The target is the core-binding (CB) domain-containing protein of Caldanaerobacter subterraneus.

Target sequence: MSKIRNISSITAKTVIDMKALLEEFLLVKEADRLSPRTLKDYRYHIEKFIEFLGLNYPTYQQIRIALLKYLSASSSFSVNSF

Starting antibody Fv, with heavy (HC) and light (LC) chains each numbered sequentially: VH: QVQLVQSGAEVKKPGSSVKVSCKASGYTFTNHFTHWVRQAPGQGLEWMGWIFPAYGSEQYNEKFKGRVTITADKSTSTAYMELSSLRSEDTAVYYCARGNNGSLYWGQGTTVTVSS VL: DIQMTQSPSSLSASVGDRVTITCKASQNVGRFLAWYQQKPGKAPKSLISSASILQSGVPSRFSGSGSGTDFTLTISSLQPEDFATYFCQQDNDPSGTFGQGTKVEIK

The two are predicted to dock like this:
């Protein structure tokens, strides 16, 4: 009997540690040889989104809804930091 | 009902240090940037630095290089700014401010006077 | 650092006048620009975020426009309580630099 995971349902219920996610993201980008200044810019802009979100352990849906609201309120969000 | 209440006015001598407190209420203190901004008499606003307490991130204006330290006490929801080696040109009103969706929500300000 | 230049540095206008204040950034800040009002002896008050988003409790006579490097704050019909100094601020980079301010005097 195989275990079949409903990835969509698991993602919808799982809370995400935003601090751990940010640190893992920056570690991956550091391994991709991005400069310290670029990593600092990524950290700043991601932390600004986390401030808007207002949650340290959101579900995926809470992140998605917050991102849509954030991009809508900030119609010219800078992509140079990503 | 967001409030940022700062410590009272201070008179300091050159060469000393000052530590200003900023007690936050009405929001989740650790999940917001807390900025420090000063304004010398008759002058504009000058950014000093910020802290993001939940993530331990901080940044400072290079102008102050090593003279400013920003800290936070999560248990009391209080931010602190300490400025050392004071000079007469450090006479200013010092504001704390919370990040607020692309703008700032300001404390009442703390007047620091540096005179000999 | 991104430098923010406001103009004019001061102006005089009558009640009912349309007032326009500009803010120019030394490099592209997208729409990451805020406007503040400061009255003497008071902390600054947020008027506009993200170049054009009016803050809660701010009268509709205030509006903001622009993106990139050129931004404008407009007061469509100046009122006596609008006597103040106005500041722009960018928050595209971490330093969050401010313009020098524009003092609006009512005659």
């Amino acid at each position: 009997m195989s275990k079949i995971r409903n990835i969509s349902s698991i993602t919808a219920k799982t809370v995400i540690d935003m601090k751990a996610l940010l640190e893992e993201f920056l570690l991956v980008k550091e391994a991709d040889r991005l400069s310290p200044r670029t990593l600092k810019d990524y950290r700043y802009h991601i932390e600004k989104f986390i401030e808007f979100l207002g949650l340290n352990y959101p579900t995926y849906q809470q992140i998605r809804i917050a991102l849509l609201k954030y991009l809508s309120a900030s119609s010219s969000f800078s992509v140079n930091s990503f | 009902q967001v409030q940022l209440v700062q410590s009272g006015a201070e008179v300091k001598k050159p060469g000393s240090s000052v530590k200003v407190s900023c007690k936050a209420s009405g929001y989740t203190f650790t999940n917001h940037f807390t900025h420090w901004v000063r304004q010398a008499p008759g002058q504009g606003l000058e950014w000093m630095g910020w802290i993001f307490p939940a993530y331990g991130s901080e940044q400072y204006n290079e102008k102050f290089k090593g003279r400013v330290t920003i800290t936070a006490d999560k248990s009391t929801s209080t931010a602190y700014m300490e400025l050392s080696s004071l000079r007469s040109e450090d006479t200013a009103v010092y504001y704390c401010a919370r990040g607020n969706n692309g703008s700032l929500y300001w404390g009442q300000g703390t007047t620091v006077t540096v005179s000999s | 650092d991104i430098q923010m230049t406001q103009s004019p540095s001061s102006l005089s206008a009558s009640v009912g006048d349309r007032v326009t204040i500009t803010c120019k950034a030394s490099q592209n800040v997208g729409r990451f620009l805020a406007w503040y009002q400061q009255k003497p002896g008071k902390a600054p008050k947020s008027l506009i975020s993200s170049a054009s988003i009016l803050q809660s409790g701010v009268p509709s006579r205030f509006s903001g426009s622009g993106s990139g490097t050129d931004f404008t704050l407009t007061i469509s019909s100046l009122q006596p309580e609008d006597f103040a100094t106005y500041f722009c601020q960018q928050d595209n980079d971490p330093s969050g630099t401010f313009g020098q301010g524009t003092k609006v005097e009512i005659k």

All structures and binding effects described here were predicted by computation, not measured in a laboratory.

The first trial combined HC F52H and LC N92Y. In the starting design, the first parent, HC Phe52 rested against target Glu47, and LC Asn92 made a backbone hydrogen bond to target His45. The predicted result was a large loss of binding. The variant could not be placed reliably on the target, so neither mutation could be singled out.

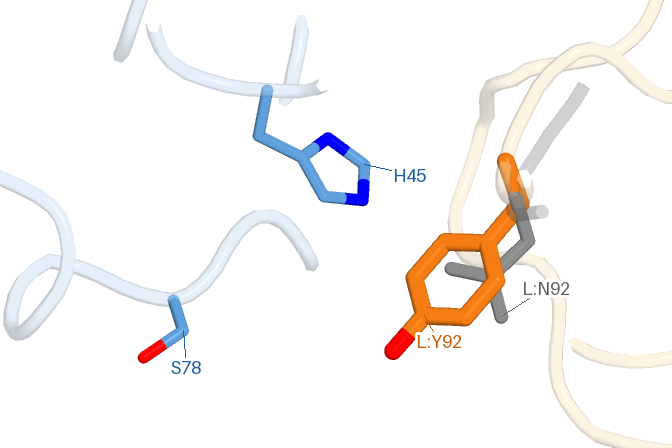
LC N92Y near target His45 and Ser78, with the old side chain gray, the new one orange and target residues blue. In every panel, a dashed line is a polar contact in that particular model; the text counts only contacts that most of the models share.

The second trial paired LC S50Y, at a serine with no steady target contact, with LC N92K, at the asparagine bonded to target His45. Together they made the Fv bind better in the prediction, and this variant became the parent. LC Tyr50 lay against target Ala73 and Ser74, while LC Lys92 only grazed target Tyr44 and His45. The ring plausibly reached surface that serine could not, though this trial did not separate the mutations.

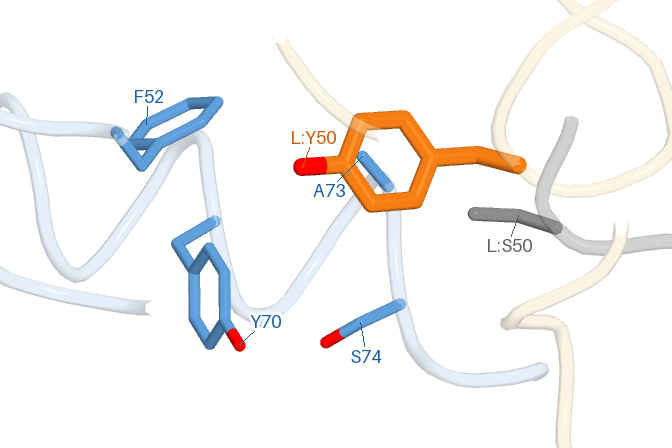
LC S50Y with target Phe52, Tyr70, Ala73 and Ser74.

Next, HC F52D replaced the ring on target Glu47, and LC D91P replaced an aspartate with a salt bridge to target Lys48 and a backbone hydrogen bond to target Tyr44. The pair hurt predicted binding severely. No dependable complex emerged. An acid beside a glutamate, a missing salt bridge and proline's constraint on the loop could each have contributed.

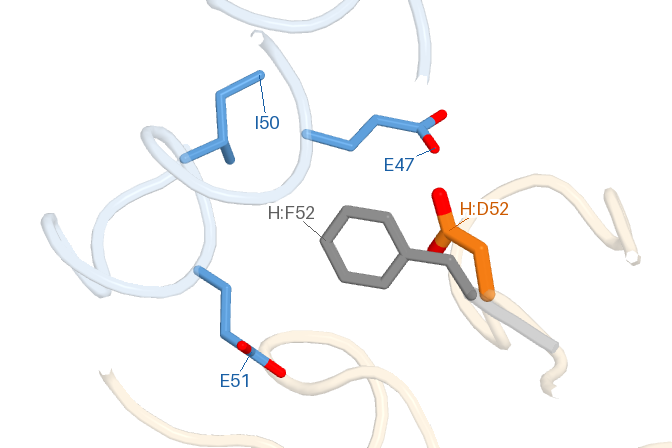
HC F52D laid onto the parent's pose, with target Glu47, Ile50 and Glu51.

HC F33H altered a CDR-H1 residue that contacted target Tyr44, Glu47, Lys48 and Glu51 and bonded to the last through its backbone. The modelled complex bound less tightly than the parent. Histidine still touched the first three and formed hydrogen bonds to both glutamates. Those polar bonds apparently did not make up for phenylalanine's broader, nonpolar cover of this helix face.

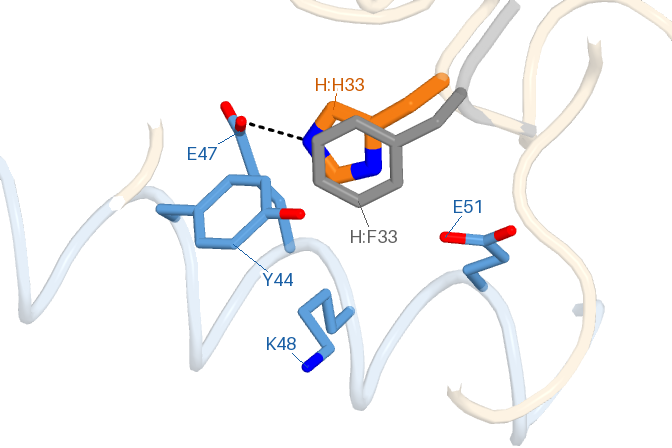
HC F33H with target Tyr44, Glu47, Lys48 and Glu51.

LC D91V removed the CDR-L3 carboxylate paired with target Lys48. Binding was computed to fall below the parent's. Valine made backbone hydrogen bonds to target Tyr44 and Lys48 but could not form the salt bridge, which suggested that the charge pairing itself mattered.

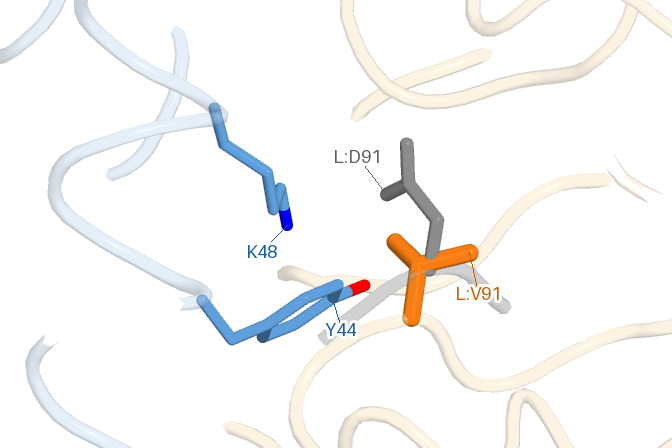
LC D91V with target Tyr44 and Lys48.

HC G99P changed a CDR-H3 glycine that only brushed target Glu51. It made the Fv a far weaker predicted binder. Proline pressed against that glutamate, while LC Arg31 lost its contact with target Ser74 and LC Asp91 rearranged its hydrogen bonding to target Tyr44. These small changes did not explain so large a loss; the loop may need glycine's small size or backbone freedom.

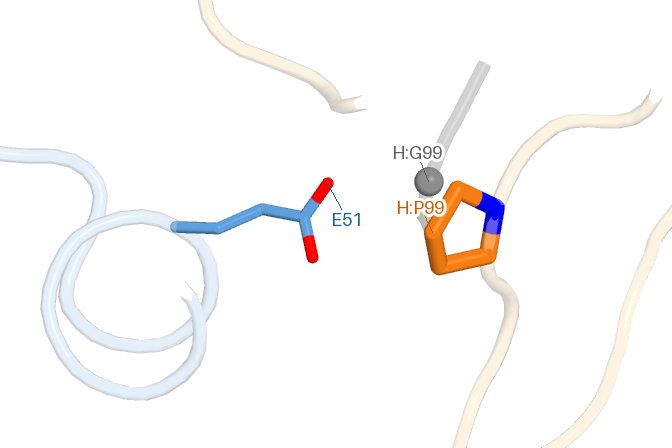
HC G99P with target Glu51.

LC R31E reversed the charge of a CDR-L1 arginine that bonded to the backbone of target Ala73 and Ser75 and lay along Ser74 and Ser75. The change hurt modelled binding. Glutamate found hydrogen bonds to target Ser75 and Ser76, but both it and LC Tyr50 lost hold of target Ala73. Arginine probably suited this helix end because it can donate hydrogen bonds to exposed carbonyls.

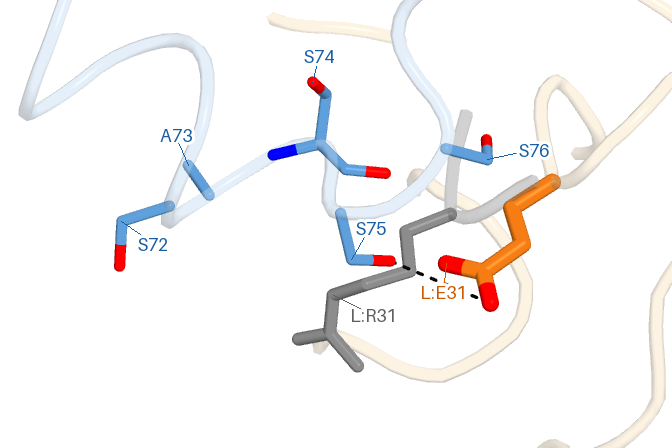
LC R31E with the target stretch from Ser72 to Ser76.

HC F52E, tried alone, exchanged the CDR-H2 ring on target Glu47 for an acid. The complex was predicted to bind far less tightly than the parent. No reliable binding mode was found, consistent with lost nonpolar packing compounded by repulsion between neighbouring carboxylates.

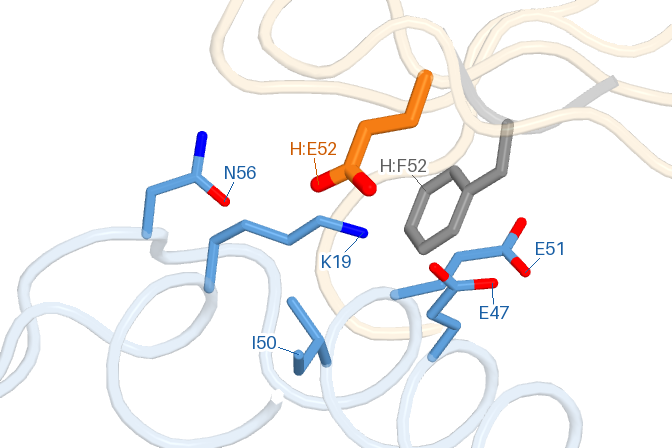
HC F52E with target Lys19, Glu47, Ile50, Glu51 and Asn56.

HC F52V replaced the same ring with a small, branched hydrocarbon. The computed result was a loss of binding relative to the parent. The Fv stayed in place, but valine scarcely reached target Glu47. Nonpolar character thus seemed easier to accommodate than negative charge, yet insufficient without phenylalanine's size and shape.

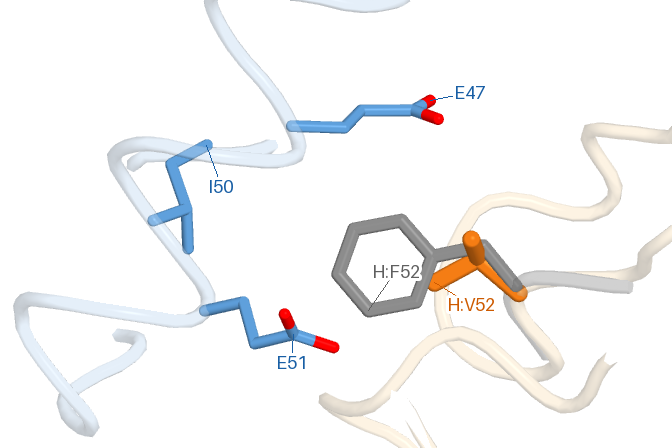
HC F52V with target Glu47, Ile50 and Glu51.

The tenth trial joined HC H32S, at a histidine resting on target Glu51, with LC R31P, at the arginine holding target Ala73 through Ser75. These made the Fv bind worse in the model. Serine hardly met the glutamate, and proline touched target Phe77 without replacing arginine's hydrogen bonds. Either loss might have been responsible, and a new salt bridge from LC Asp93 to target Arg37 did not compensate.

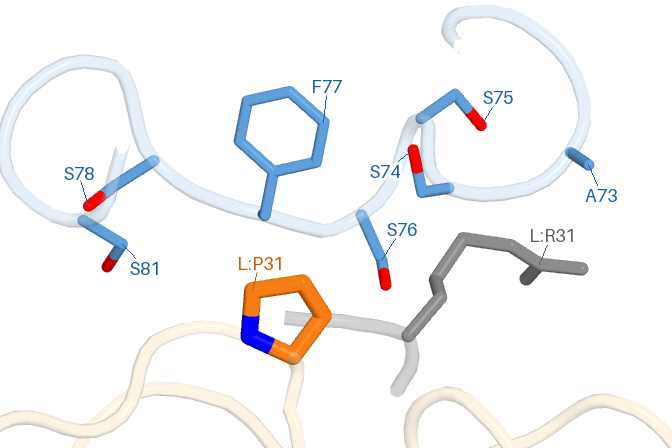
LC R31P with target Ala73 through Ser78, and Ser81.

HC F33I and HC F52L made two aromatic residues aliphatic: the first had spanned target Tyr44, Glu47, Lys48 and Glu51, and the second had shared Glu47. The combination greatly hurt predicted binding. The Fv had no trustworthy placement, hinting that hydrophobicity alone could not stand in for a flat ring at one or both sites.

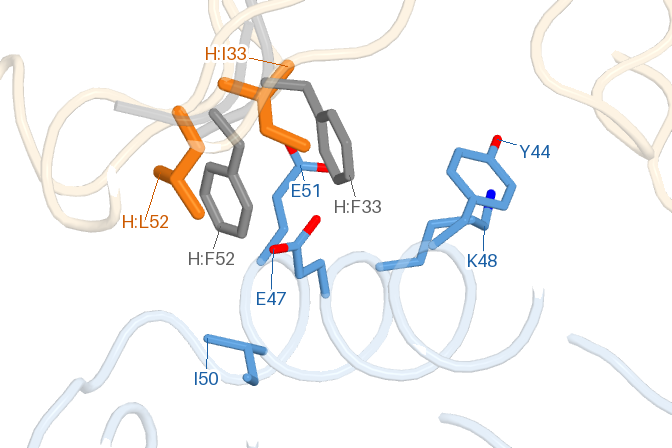
HC F33I and HC F52L laid onto the parent's pose, with target Tyr44, Glu47, Lys48, Ile50 and Glu51.

LC Y50N removed the ring on target Ala73 and Ser74, while LC D93W enlarged a residue that skimmed target Tyr44. The modelled complex held far less tightly than the parent. Asparagine kept no steady contact, tryptophan only grazed target Asp41 and Tyr44, and the Fv shifted, with LC Ile53 leaving target Ala73. Useful packing had apparently been traded for unproductive bulk, though each mutation's share was unresolved.

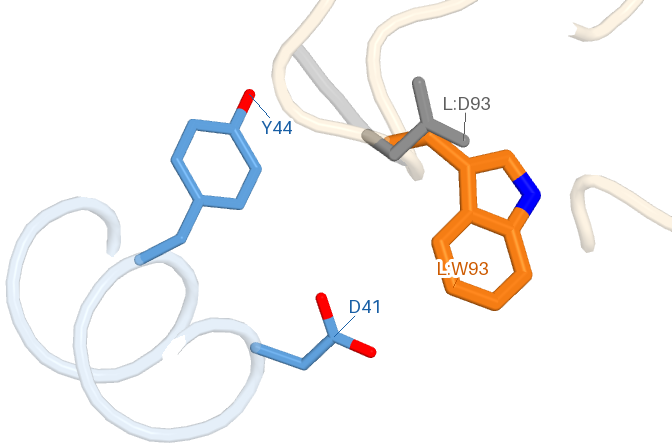
LC D93W with target Asp41 and Tyr44.

HC A54G took the methyl group from a CDR-H2 alanine in marginal contact with target Lys19. The prediction was a gain in binding, and this variant became the parent, retaining LC S50Y and LC N92K. Glycine made a backbone hydrogen bond to that lysine. HC Asn31 traded its hydrogen bond to target Asn56 for one to the backbone of target Gly54 and settled against both, while HC Tyr55 left target Leu22. A smaller, more flexible residue may have let the loop seat more closely.

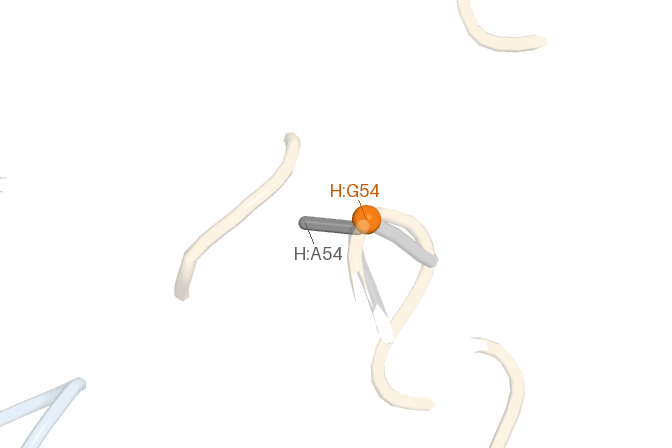
HC A54G, with no target residue close enough to be drawn.

LC Y50S restored the original serine where tyrosine now contacted target Phe52, Ala73 and Ser74. It weakened the Fv's predicted binding. Serine barely reached the latter two, LC Arg31 lost its bond to target Ala73, and both LC Arg31 and LC Phe32 came off target Ser74. This reversion isolated a contribution from the tyrosine, which seemed both to cover the target and to support neighbouring contacts.

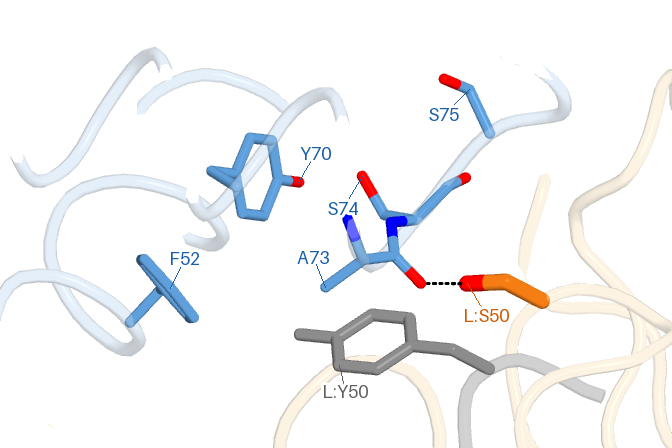
LC Y50S with target Phe52, Tyr70, Ala73, Ser74 and Ser75.

LC K92Q changed a lysine that, in this parent, leaned on target His45 and made a backbone hydrogen bond to it. The change was roughly neutral for computed binding, and the parent was kept. Glutamine touched target Tyr44 and His45 only lightly, so neither the positive charge nor that closer contact appeared essential.

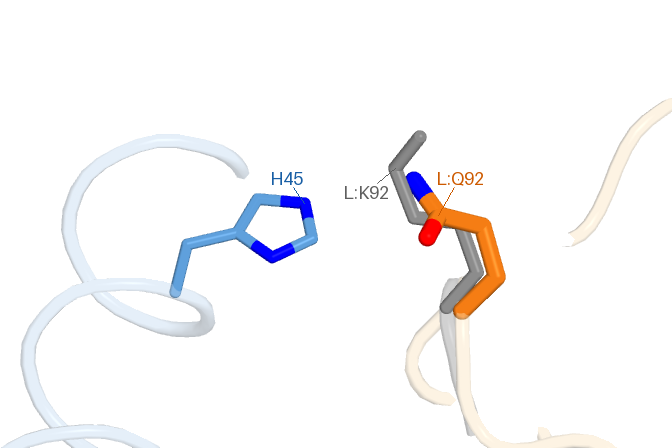
LC K92Q with target His45.

HC N101Y placed a ring at a CDR-H3 asparagine that just reached target Phe52. The complex was predicted to bind less tightly than the parent. Tyrosine did settle on that phenylalanine, but contacts disappeared between HC Asn31 and target Gly54, HC Phe52 and target Ile50, and LC Phe32 and target Lys48. The added bulk may have bought local contact at the expense of the wider fit.

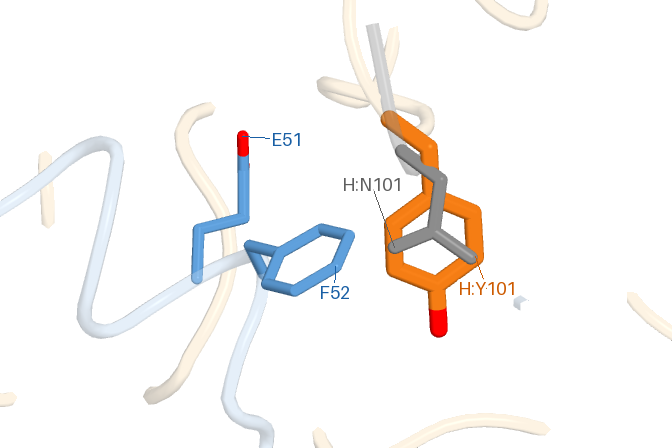
HC N101Y with target Glu51 and Phe52.

HC Y55H altered a CDR-H2 tyrosine that lay against target Lys19, Ile50 and Asn56 and hydrogen-bonded to the last. Predicted binding was about level with the parent, which was retained. Histidine stayed on target Lys19 and gained contact and a hydrogen bond with target Glu47, probably exchanging one set of interactions for another of similar worth.

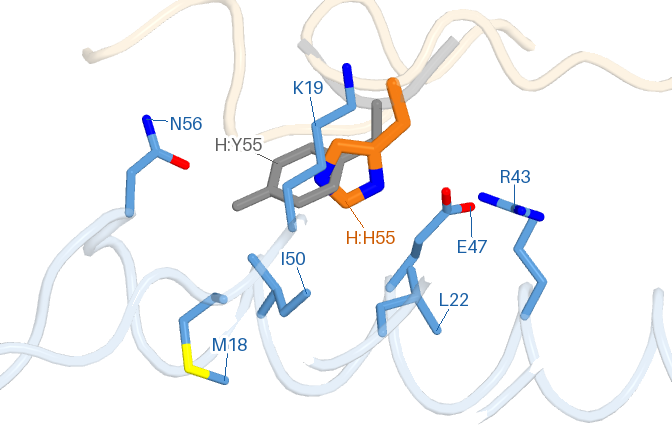
HC Y55H with target residues including Lys19, Glu47, Ile50 and Asn56.

The best design overall carried HC A54G, LC S50Y and LC N92K. It was predicted to bind far better than the starting Fv, with a confidently modelled interface.

Final sequence: VH: QVQLVQSGAEVKKPGSSVKVSCKASGYTFTNHFTHWVRQAPGQGLEWMGWIFPGYGSEQYNEKFKGRVTITADKSTSTAYMELSSLRSEDTAVYYCARGNNGSLYWGQGTTVTVSS VL: DIQMTQSPSSLSASVGDRVTITCKASQNVGRFLAWYQQKPGKAPKSLISYASILQSGVPSRFSGSGSGTDFTLTISSLQPEDFATYFCQQDKDPSGTFGQGTKVEIK

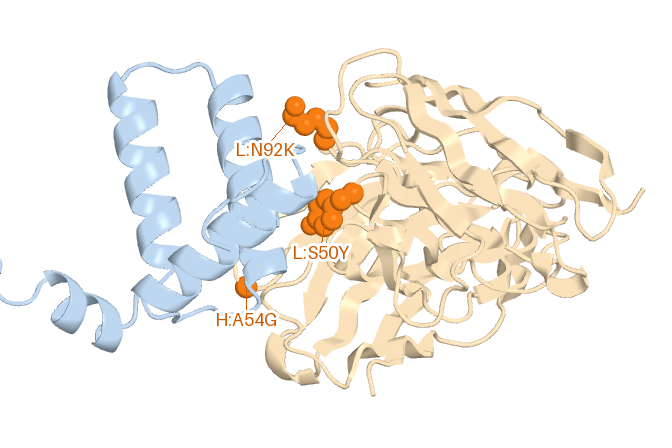
The whole final complex, with the target pale blue, the binder pale orange and side chains that differ from the start as orange spheres.

The predictions favored a binder centred on the target helix bearing Tyr44, Glu47, Lys48 and Glu51. Despite its charges, this face preferred phenylalanine at HC positions 33 and 52 to the replacements tried, together with an aspartate at LC 91 to pair with target Lys48. HC Trp50 and LC Pro94 on target Tyr44, and HC Ser57 bonded to target Glu47, added to this core but were never varied.

On one flank, target Ala73 through Ser75 favored tyrosine's broad ring at LC 50 and arginine's hydrogen-bond donors at LC 31. On the other, near target Lys19, the models preferred glycine at HC 54. There was latitude at LC 92, for lysine or glutamine, and at HC 55, for tyrosine or histidine.

The predictions argued against acids at HC 52 or LC 31, smaller residues in place of the key rings, removal of the LC 91 charge, proline at HC 99 and tyrosine's bulk at HC 101. New contacts tended to help predicted binding only when the established core and flanks stayed largely intact.